# Variants of a minibinder against LolA

The target was the outer membrane lipoprotein carrier protein LolA.

Target sequence: MRFFWMFLCLTTLLFAKIDHFKTIQSDFTQKVTNDQNKTITYEGMFYATNDKKALWIYEKPVAKKIYFNNTHVLIIEPELEQAIITTLDNTPNIAQLLQDAKEIAPNKYVTKFMDTTYTIFAHKESIDKVVYRDKLDNAVEISFSNQTTNLFLDEELFRAEIPRGYDVVRE

Starting binder sequence: MKRLSEKEREQQLMEKFKEYLKEQGITGLEPDDPEFLDMFIYARSNPPKSPEDPRELYAKITSQ

This is the structural model for those sequences.
Amino acid sequence: MRFFWMFLCLTTLLFAKIDHFKTIQSDFTQKVTNDQNKTITYEGMFYATNDKKALWIYEKPVAKKIYFNNTHVLIIEPELEQAIITTLDNTPNIAQLLQDAKEIAPNKYVTKFMDTTYTIFAHKESIDKVVYRDKLDNAVEISFSNQTTNLFLDEELFRAEIPRGYDVVRE
Amino acid sequence: MKRLSEKEREQQLMEKFKEYLKEQGITGLEPDDPEFLDMFIYARSNPPKSPEDPRELYAKITSQ
Repeated sequence: MRFFWMFLCLTTLLFAKIDHFKTIQSDFTQKVTNDQNKTITYEGMFYATNDKKALWIYEKPVAKKIYFNNTHVLIIEPELEQAIITTLDNTPNIAQLLQDAKEIAPNKYVTKFMDTTYTIFAHKESIDKVVYRDKLDNAVEISFSNQTTNLFLDEELFRAEIPRGYDVVRE
Repeated sequence: MKRLSEKEREQQLMEKFKEYLKEQGITGLEPDDPEFLDMFIYARSNPPKSPEDPRELYAKITSQ
């Protein structure tokens, strides 16, 4: 049965083809439009790896860091001195969305997660935009800019540190 | 210096958020307005209810 392990390795290579980068770093702008037609713009930085680690750093309007790994999501809110630990069941990782996405037109991909349809505009080396309607019926558009792929990213970047005295809450 | 309470920190953040809304062209909303609160809660993380000790869960996650 050792010779059939080569078949499993080939399946792993197919996933690697979908993930065409080892690391990615980008600025982002997120526009959220509610059912009263009011739009709020969020701003920050995004980092990810092809092994499904991600970090979103929101700077405006509320400062927060969102750490993704294969099993959990950790949200650090320094202005509230709070950390929140939750699961991936309700919060998809962008790397997972890209791996599951199907190309429906040149540079346009569609995927579903928990009854939400995500439209992803991407080139082979970059992500341009993600568009979806969230469960609160907000229209969400995340645009990426100043993007660099395959830079070395220290693993420490993805290791969250909760400052002493922060309140820690679990979902 | 004494640490502000959770409620005091949230109130300070709400005032910062109100000023940000004005910069985005959204005016006339006060922190006690339901629409303001909905946008504020959306902009921050919504902490869930949990029966487990969060400190123990954090240690498990960070040991990976």

Every structure and outcome that follows was predicted by computer rather than measured.

## p.Arg9Pro/p.Ile26Tyr

Let's begin with p.Arg9Pro/p.Ile26Tyr. In the binder's first helix, Arg9 formed salt bridges with LolA's Glu81 and Asp167 and hydrogen-bonded to its Leu80 backbone. Binder Ile26, in a loop, rested against target Lys38.

As far as predicted binding went, the pair was severely detrimental, and no reliable complex emerged. Proline probably cost the salt bridges and disturbed the helix, although the tyrosine may also have contributed.

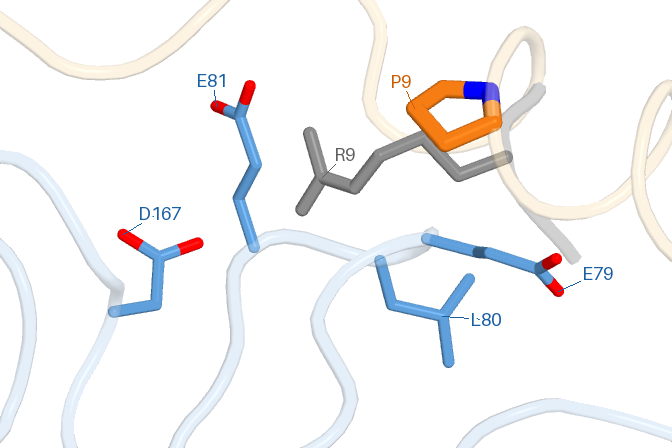
The p.Arg9Pro site, with the old side chain in gray, the new one in orange, and target Glu79, Leu80, Glu81 and Asp167 in blue. In every panel, a dashed line is a polar contact in that particular model; a bond that most other predictions lack is treated as absent in the text.

## p.Glu35Arg

Now consider p.Glu35Arg, in the binder's second helix, where Glu35 touched target Gln36 and paired with the charge of target Lys38.

Predicted binding was diminished, and the binder's placement became uncertain. Plausibly, a positive arginine was unwelcome beside a positive lysine.

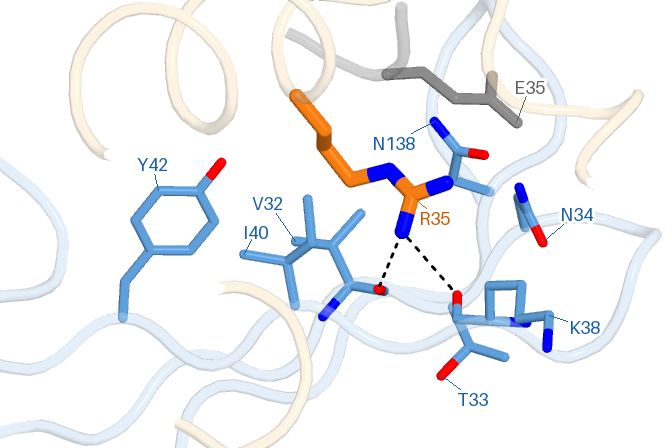
An overlay of p.Glu35Arg near target Asn34, Lys38 and Ile40.

## p.Arg9Lys/p.Glu35Leu

The variant p.Arg9Lys/p.Glu35Leu altered the binder's salt-bridge partners for target Glu81 and Asp167 at position 9, and for target Lys38 at position 35.

These substitutions within the binding region disfavored modelled binding and left no dependable structure. Lysine keeps arginine's charge but not its hydrogen-bonding geometry, and leucine has no charge, so either could have mattered.

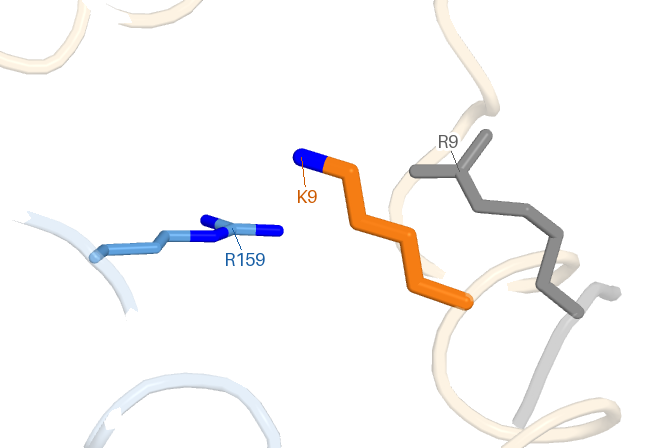
An overlay of p.Arg9Lys with target Arg159.

## p.Gln24His

The substitution p.Gln24His replaced a glutamine in the binder's first helix that hydrogen-bonded to target Thr41.

It was expected to lower affinity sharply. The stiffer histidine may have failed to make that bond, but without a trustworthy complex this remained a guess.

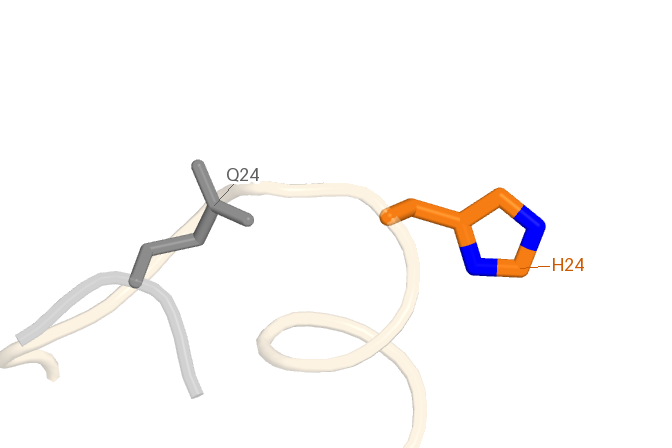
An overlay of p.Gln24His, with no target residue close enough to draw.

## p.Pro54Met

With p.Pro54Met we moved to the binder's third helix, where Pro54 had no consistent contact with LolA.

For computed binding, methionine was highly detrimental, and the binder could not be placed reliably. Contacts did not explain this; perhaps proline helped set the local backbone shape.

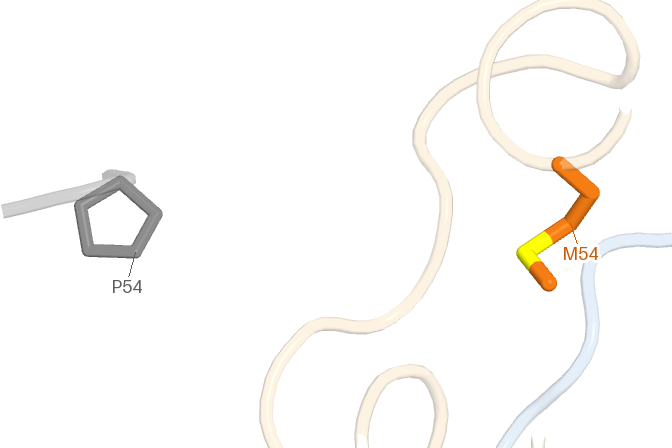
An overlay of p.Pro54Met, with no target residue within drawing distance.

## p.Glu10Val

Next came p.Glu10Val, at a first-helix position that only grazed target Leu80.

Predicted binding was essentially unaffected. Valine grazed the same leucine, suggesting a peripheral position. As the binder shifted, its Glu35 gained a hydrogen bond to target Asn34 and its Arg44 a salt bridge to target Glu77, while its Arg9 lost the bridge to target Glu81. The starting design remained the parent sequence.

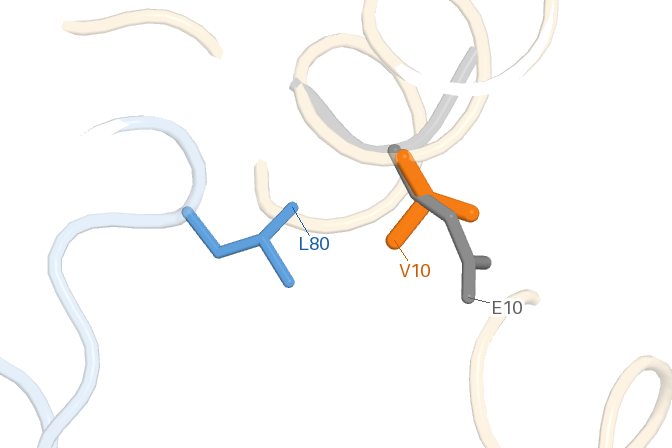
The p.Glu10Val site beside target Leu80.

## p.Pro47Tyr/p.Thr62Val

In p.Pro47Tyr/p.Thr62Val, neither original residue touched LolA consistently. Pro47 lay in the loop after the binder's second helix, and Thr62 in its third helix.

The pair strongly disfavored predicted binding. No credible complex was available to explain why, or to say which substitution was responsible.

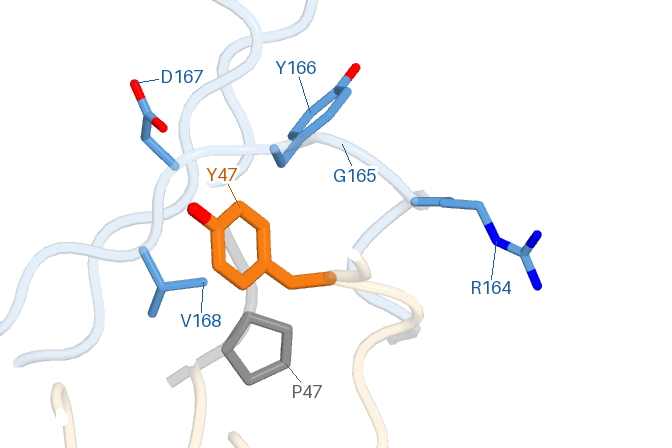
An overlay of p.Pro47Tyr with target Arg164 through Val168.

## p.Glu6Phe/p.Pro47Leu

The variant p.Glu6Phe/p.Pro47Leu changed that same loop proline along with first-helix Glu6, whose negative charge sat near target Asp167.

It was expected to raise affinity, and it became the parent sequence. The binder repositioned, with Phe6 against target Leu80 and Gln82, and Leu47 just brushing target Asn90 and Thr91. Trading charge repulsion for nonpolar packing probably helped, although neither substitution was tried alone.

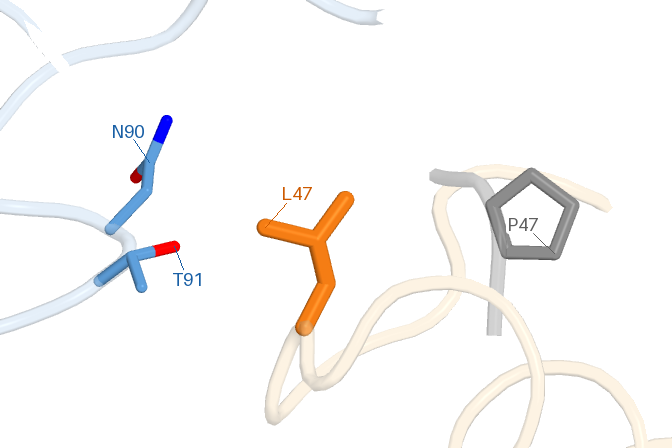
An overlay of p.Pro47Leu near target Asn90 and Thr91.

## p.Asn46Gly/p.Tyr58Thr

On that background came p.Asn46Gly/p.Tyr58Thr. The binder's loop residue Asn46 hydrogen-bonded to LolA's Tyr58 and Lys64 and touched its Ile66. The binder's own Tyr58, in the third helix, made no lasting target contact.

In terms of predicted binding, the pair was beneficial, and both were carried forward. Gly46 had no steady partner, and Thr58 only skimmed target Ile162. But the binder moved again, letting its Arg9 pair with target Asp167 and its Tyr42 hydrogen-bond to target Asp134. Glycine's flexibility or threonine's smaller size may have eased the fit.

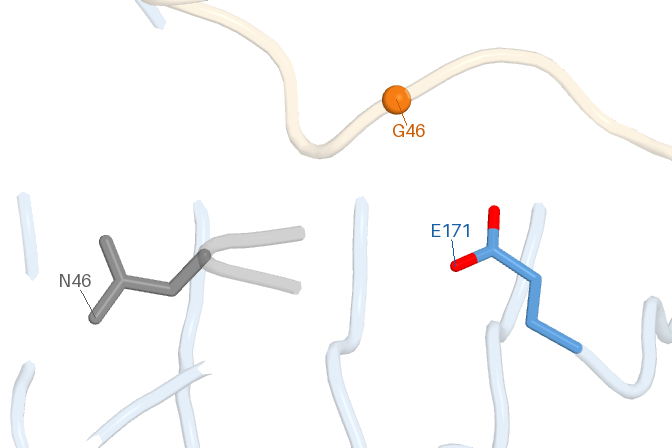
An overlay of p.Asn46Gly with target Glu171.

## p.Lys49Phe

Further along the binder's loop, p.Lys49Phe replaced a lysine that lay against target Val169.

Modelled binding was enhanced, making this the parent sequence. In the rearranged complex, Phe49 sat among LolA's Trp56, Pro92, Ile94, Leu97, Val130 and Ile142, and its backbone hydrogen-bonded to target Tyr118 and Tyr132. Binder Leu47 also reached target Ile66. The ring apparently anchored the loop in a hydrophobic pocket where burying lysine would have been costly.

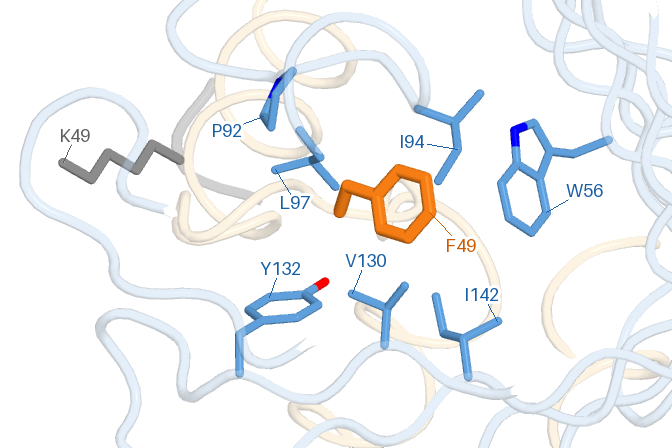
An overlay of p.Lys49Phe among target Trp56, Pro92, Ile94, Leu97, Val130, Tyr132 and Ile142.

## p.Gln64Val

At the binder's C-terminus, p.Gln64Val removed a glutamine that hydrogen-bonded to the backbone of target Arg170.

It had a roughly neutral influence on predicted binding and was not kept. Valine found no stable contact, so that terminal bond probably contributed little.

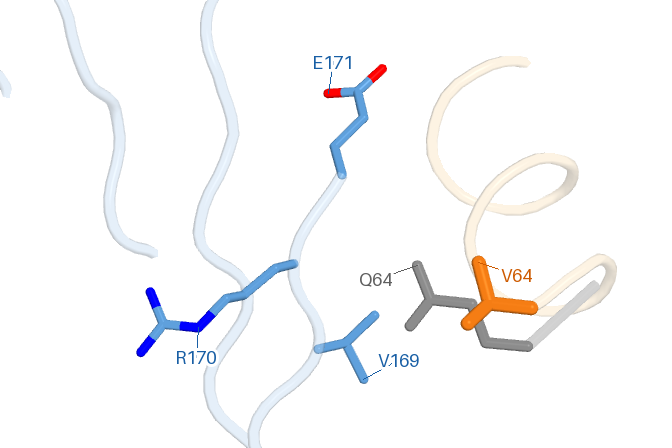
The p.Gln64Val site near target Val169, Arg170 and Glu171.

## p.Met39Ile

In the binder's second helix, p.Met39Ile exchanged a methionine that leaned on target Ile40.

It was expected to leave affinity about intact, and the parent sequence stood. Isoleucine met the same residue, suggesting that either hydrophobic side chain could cover this patch.

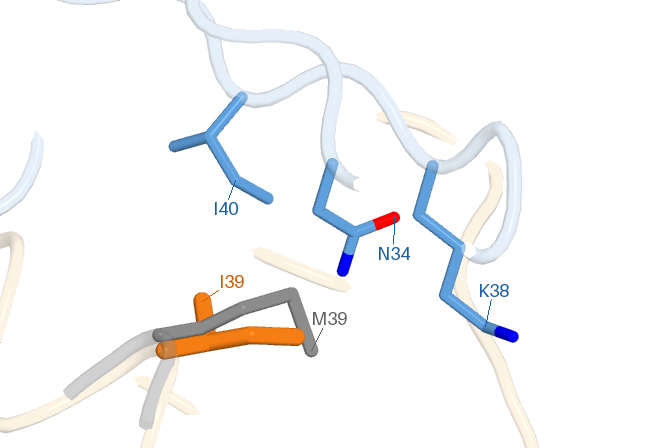
The p.Met39Ile site with target Asn34, Lys38 and Ile40.

## p.Lys16Arg/p.Glu35Asp

Both substitutions in p.Lys16Arg/p.Glu35Asp preserved charge. First-helix Lys16 scarcely reached target Glu79, while binder Glu35 engaged target Asn34, Gln36 and Lys38.

As far as computed binding went, the pair was about neutral and was not retained. Arg16 formed a salt bridge with target Glu79, but the shorter Asp35 kept only a glancing contact with target Gln36. A gain may have offset a loss, or neither mattered much.

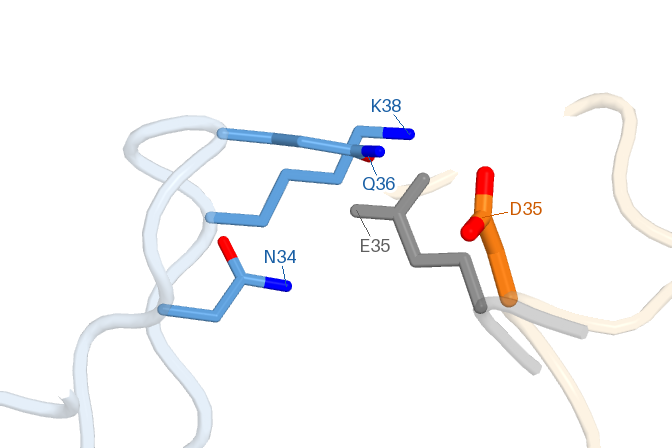
The p.Glu35Asp site with target Asn34, Gln36 and Lys38.

## p.Ser45Val

Now take p.Ser45Val, at the end of the binder's second helix, where serine lightly touched target Lys64.

Predicted binding was enhanced, and valine joined the parent sequence. It nestled against target Ile75, while binder Pro51 and Leu57 gained contacts with target Asp134 and Ile84, respectively. A small nonpolar branch likely covered hydrophobic surface that serine had left unused.

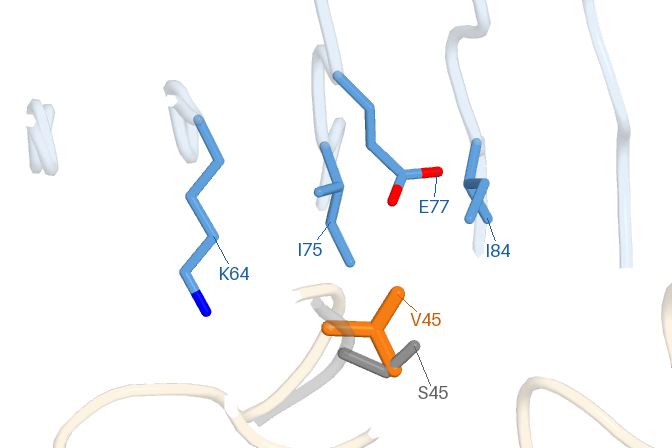
The p.Ser45Val site among target Lys64, Ile75, Glu77 and Ile84.

## p.Glu35Val/p.Pro51Asn

The variant p.Glu35Val/p.Pro51Asn changed the binder's partner for target Asn34, Gln36 and Lys38, together with a loop proline. That proline touched LolA's Asn90, Thr116 and Asp134 and shared a backbone hydrogen bond with its Lys135.

These interface substitutions had little net influence on modelled binding and were not adopted. Val35 retained only target Gln36, whereas Asn51 hydrogen-bonded to target Thr116 and the Lys135 backbone. Either asparagine compensated, or the lost salt bridge was dispensable here.

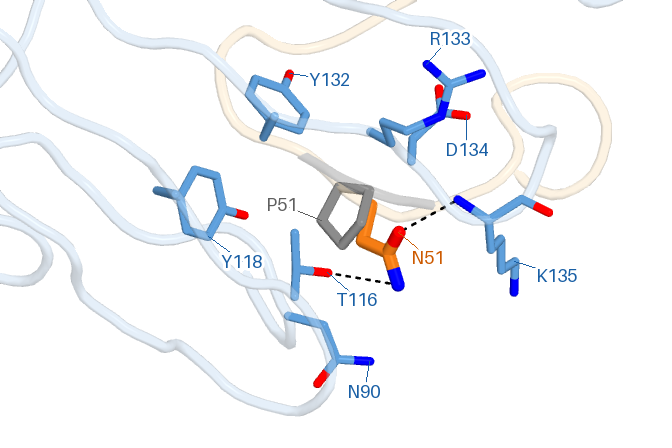
The p.Pro51Asn site near target Thr116, Asp134 and Lys135.

## p.Pro51Gln

The same binder proline, lying against target Asn90, Thr116 and Asp134, was changed alone in p.Pro51Gln.

This was expected to leave affinity much the same, so proline stayed. Glutamine hydrogen-bonded to LolA's Tyr118 and the backbones of its Arg133 and Lys135, but binder Ser50 lost a backbone bond to target Tyr132. The new bonds may only have repaid that loss and the cost of shedding water.

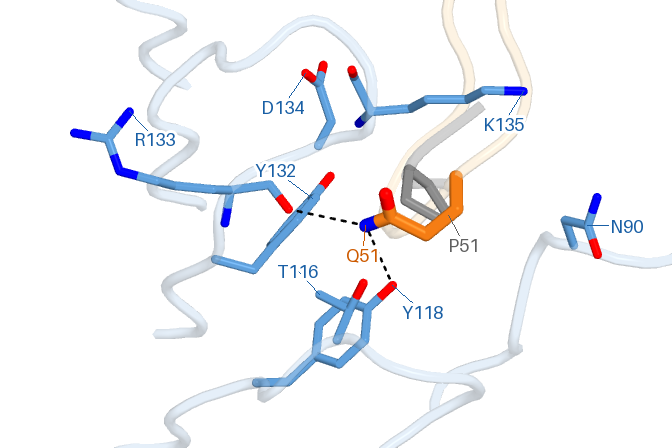
The p.Pro51Gln site near target Asn90, Tyr118, Arg133 and Lys135.

## p.Leu47Ser/p.Phe49Glu

With p.Leu47Ser/p.Phe49Glu, the binder's loop became more polar. Leu47 had contacted target Ile66, Phe68, Val73 and Ile75, and Phe49 had filled the pocket around target Trp56.

For predicted binding, the pair was detrimental, and the parent sequence was kept. Ser47 made only faint contacts, while Glu49 hydrogen-bonded to target Trp56 and lay against target Phe68 and Ile94. Lost packing and a charge in oily surroundings were both plausible causes.

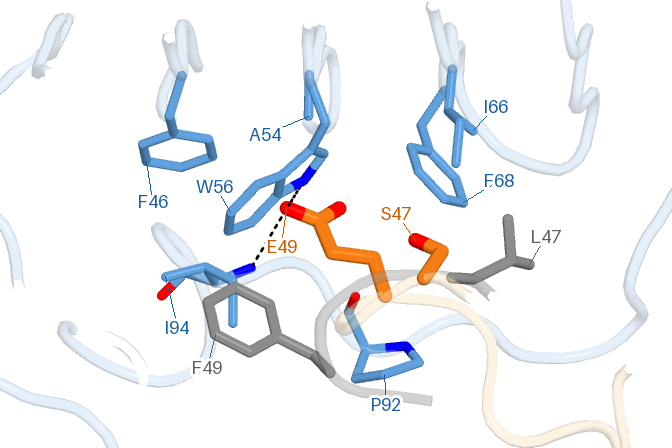
The p.Leu47Ser/p.Phe49Glu sites among target Trp56, Ile66, Phe68 and Ile94.

## The resulting design

The best design overall carried p.Glu6Phe/p.Ser45Val/p.Asn46Gly/p.Pro47Leu/p.Lys49Phe/p.Tyr58Thr. It ranked far above the start in predicted binding, with a confidently modelled interface.

Final binder sequence: MKRLSFKEREQQLMEKFKEYLKEQGITGLEPDDPEFLDMFIYARVGLPFSPEDPRELTAKITSQ

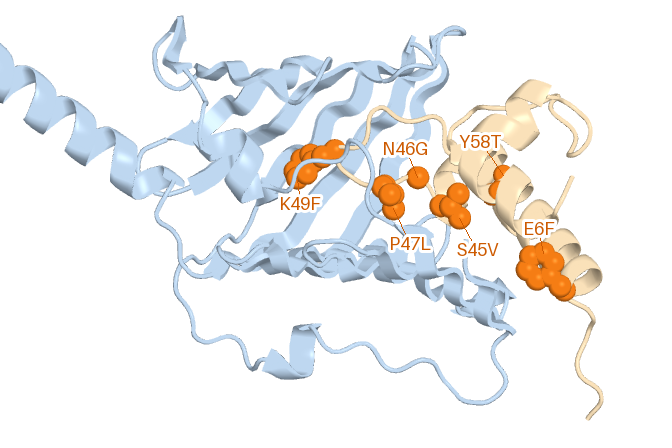
The whole final complex, with LolA in pale blue, the binder in pale orange, and side chains that differ from the start as orange spheres.

## What LolA wants from a binder

So what did the predictions favor? Chiefly, they favored nonpolar side chains in and just before the binder's loop: an aromatic ring at 49 for the pocket around target Trp56, and a small branched residue at 45 against target Ile75. Each helped as a single substitution. Binder Leu47 against target Ile66 and Phe68, Phe6 against target Leu80, and the small Gly46 and Thr58 were supported only in pairs.

Around this core, the favored design matched LolA's charges. Binder Arg3, Arg9, Lys16 and Arg44 faced the acidic target residues Glu77, Glu79, Glu81 and Asp167, and binder Glu35 faced target Lys38. Binder positions 10, 39, 51 and 64 tolerated the replacements tried, and 35 accepted aspartate or valine in paired variants.

The predictions argued against arginine at binder position 35, histidine at 24 and methionine at 54, and, from pairs only, against replacing Arg9 or combining Tyr47 with Val62. They also disfavored making 47 and 49 polar together: where LolA offered hydrophobic surface, they preferred a binder that answered in kind.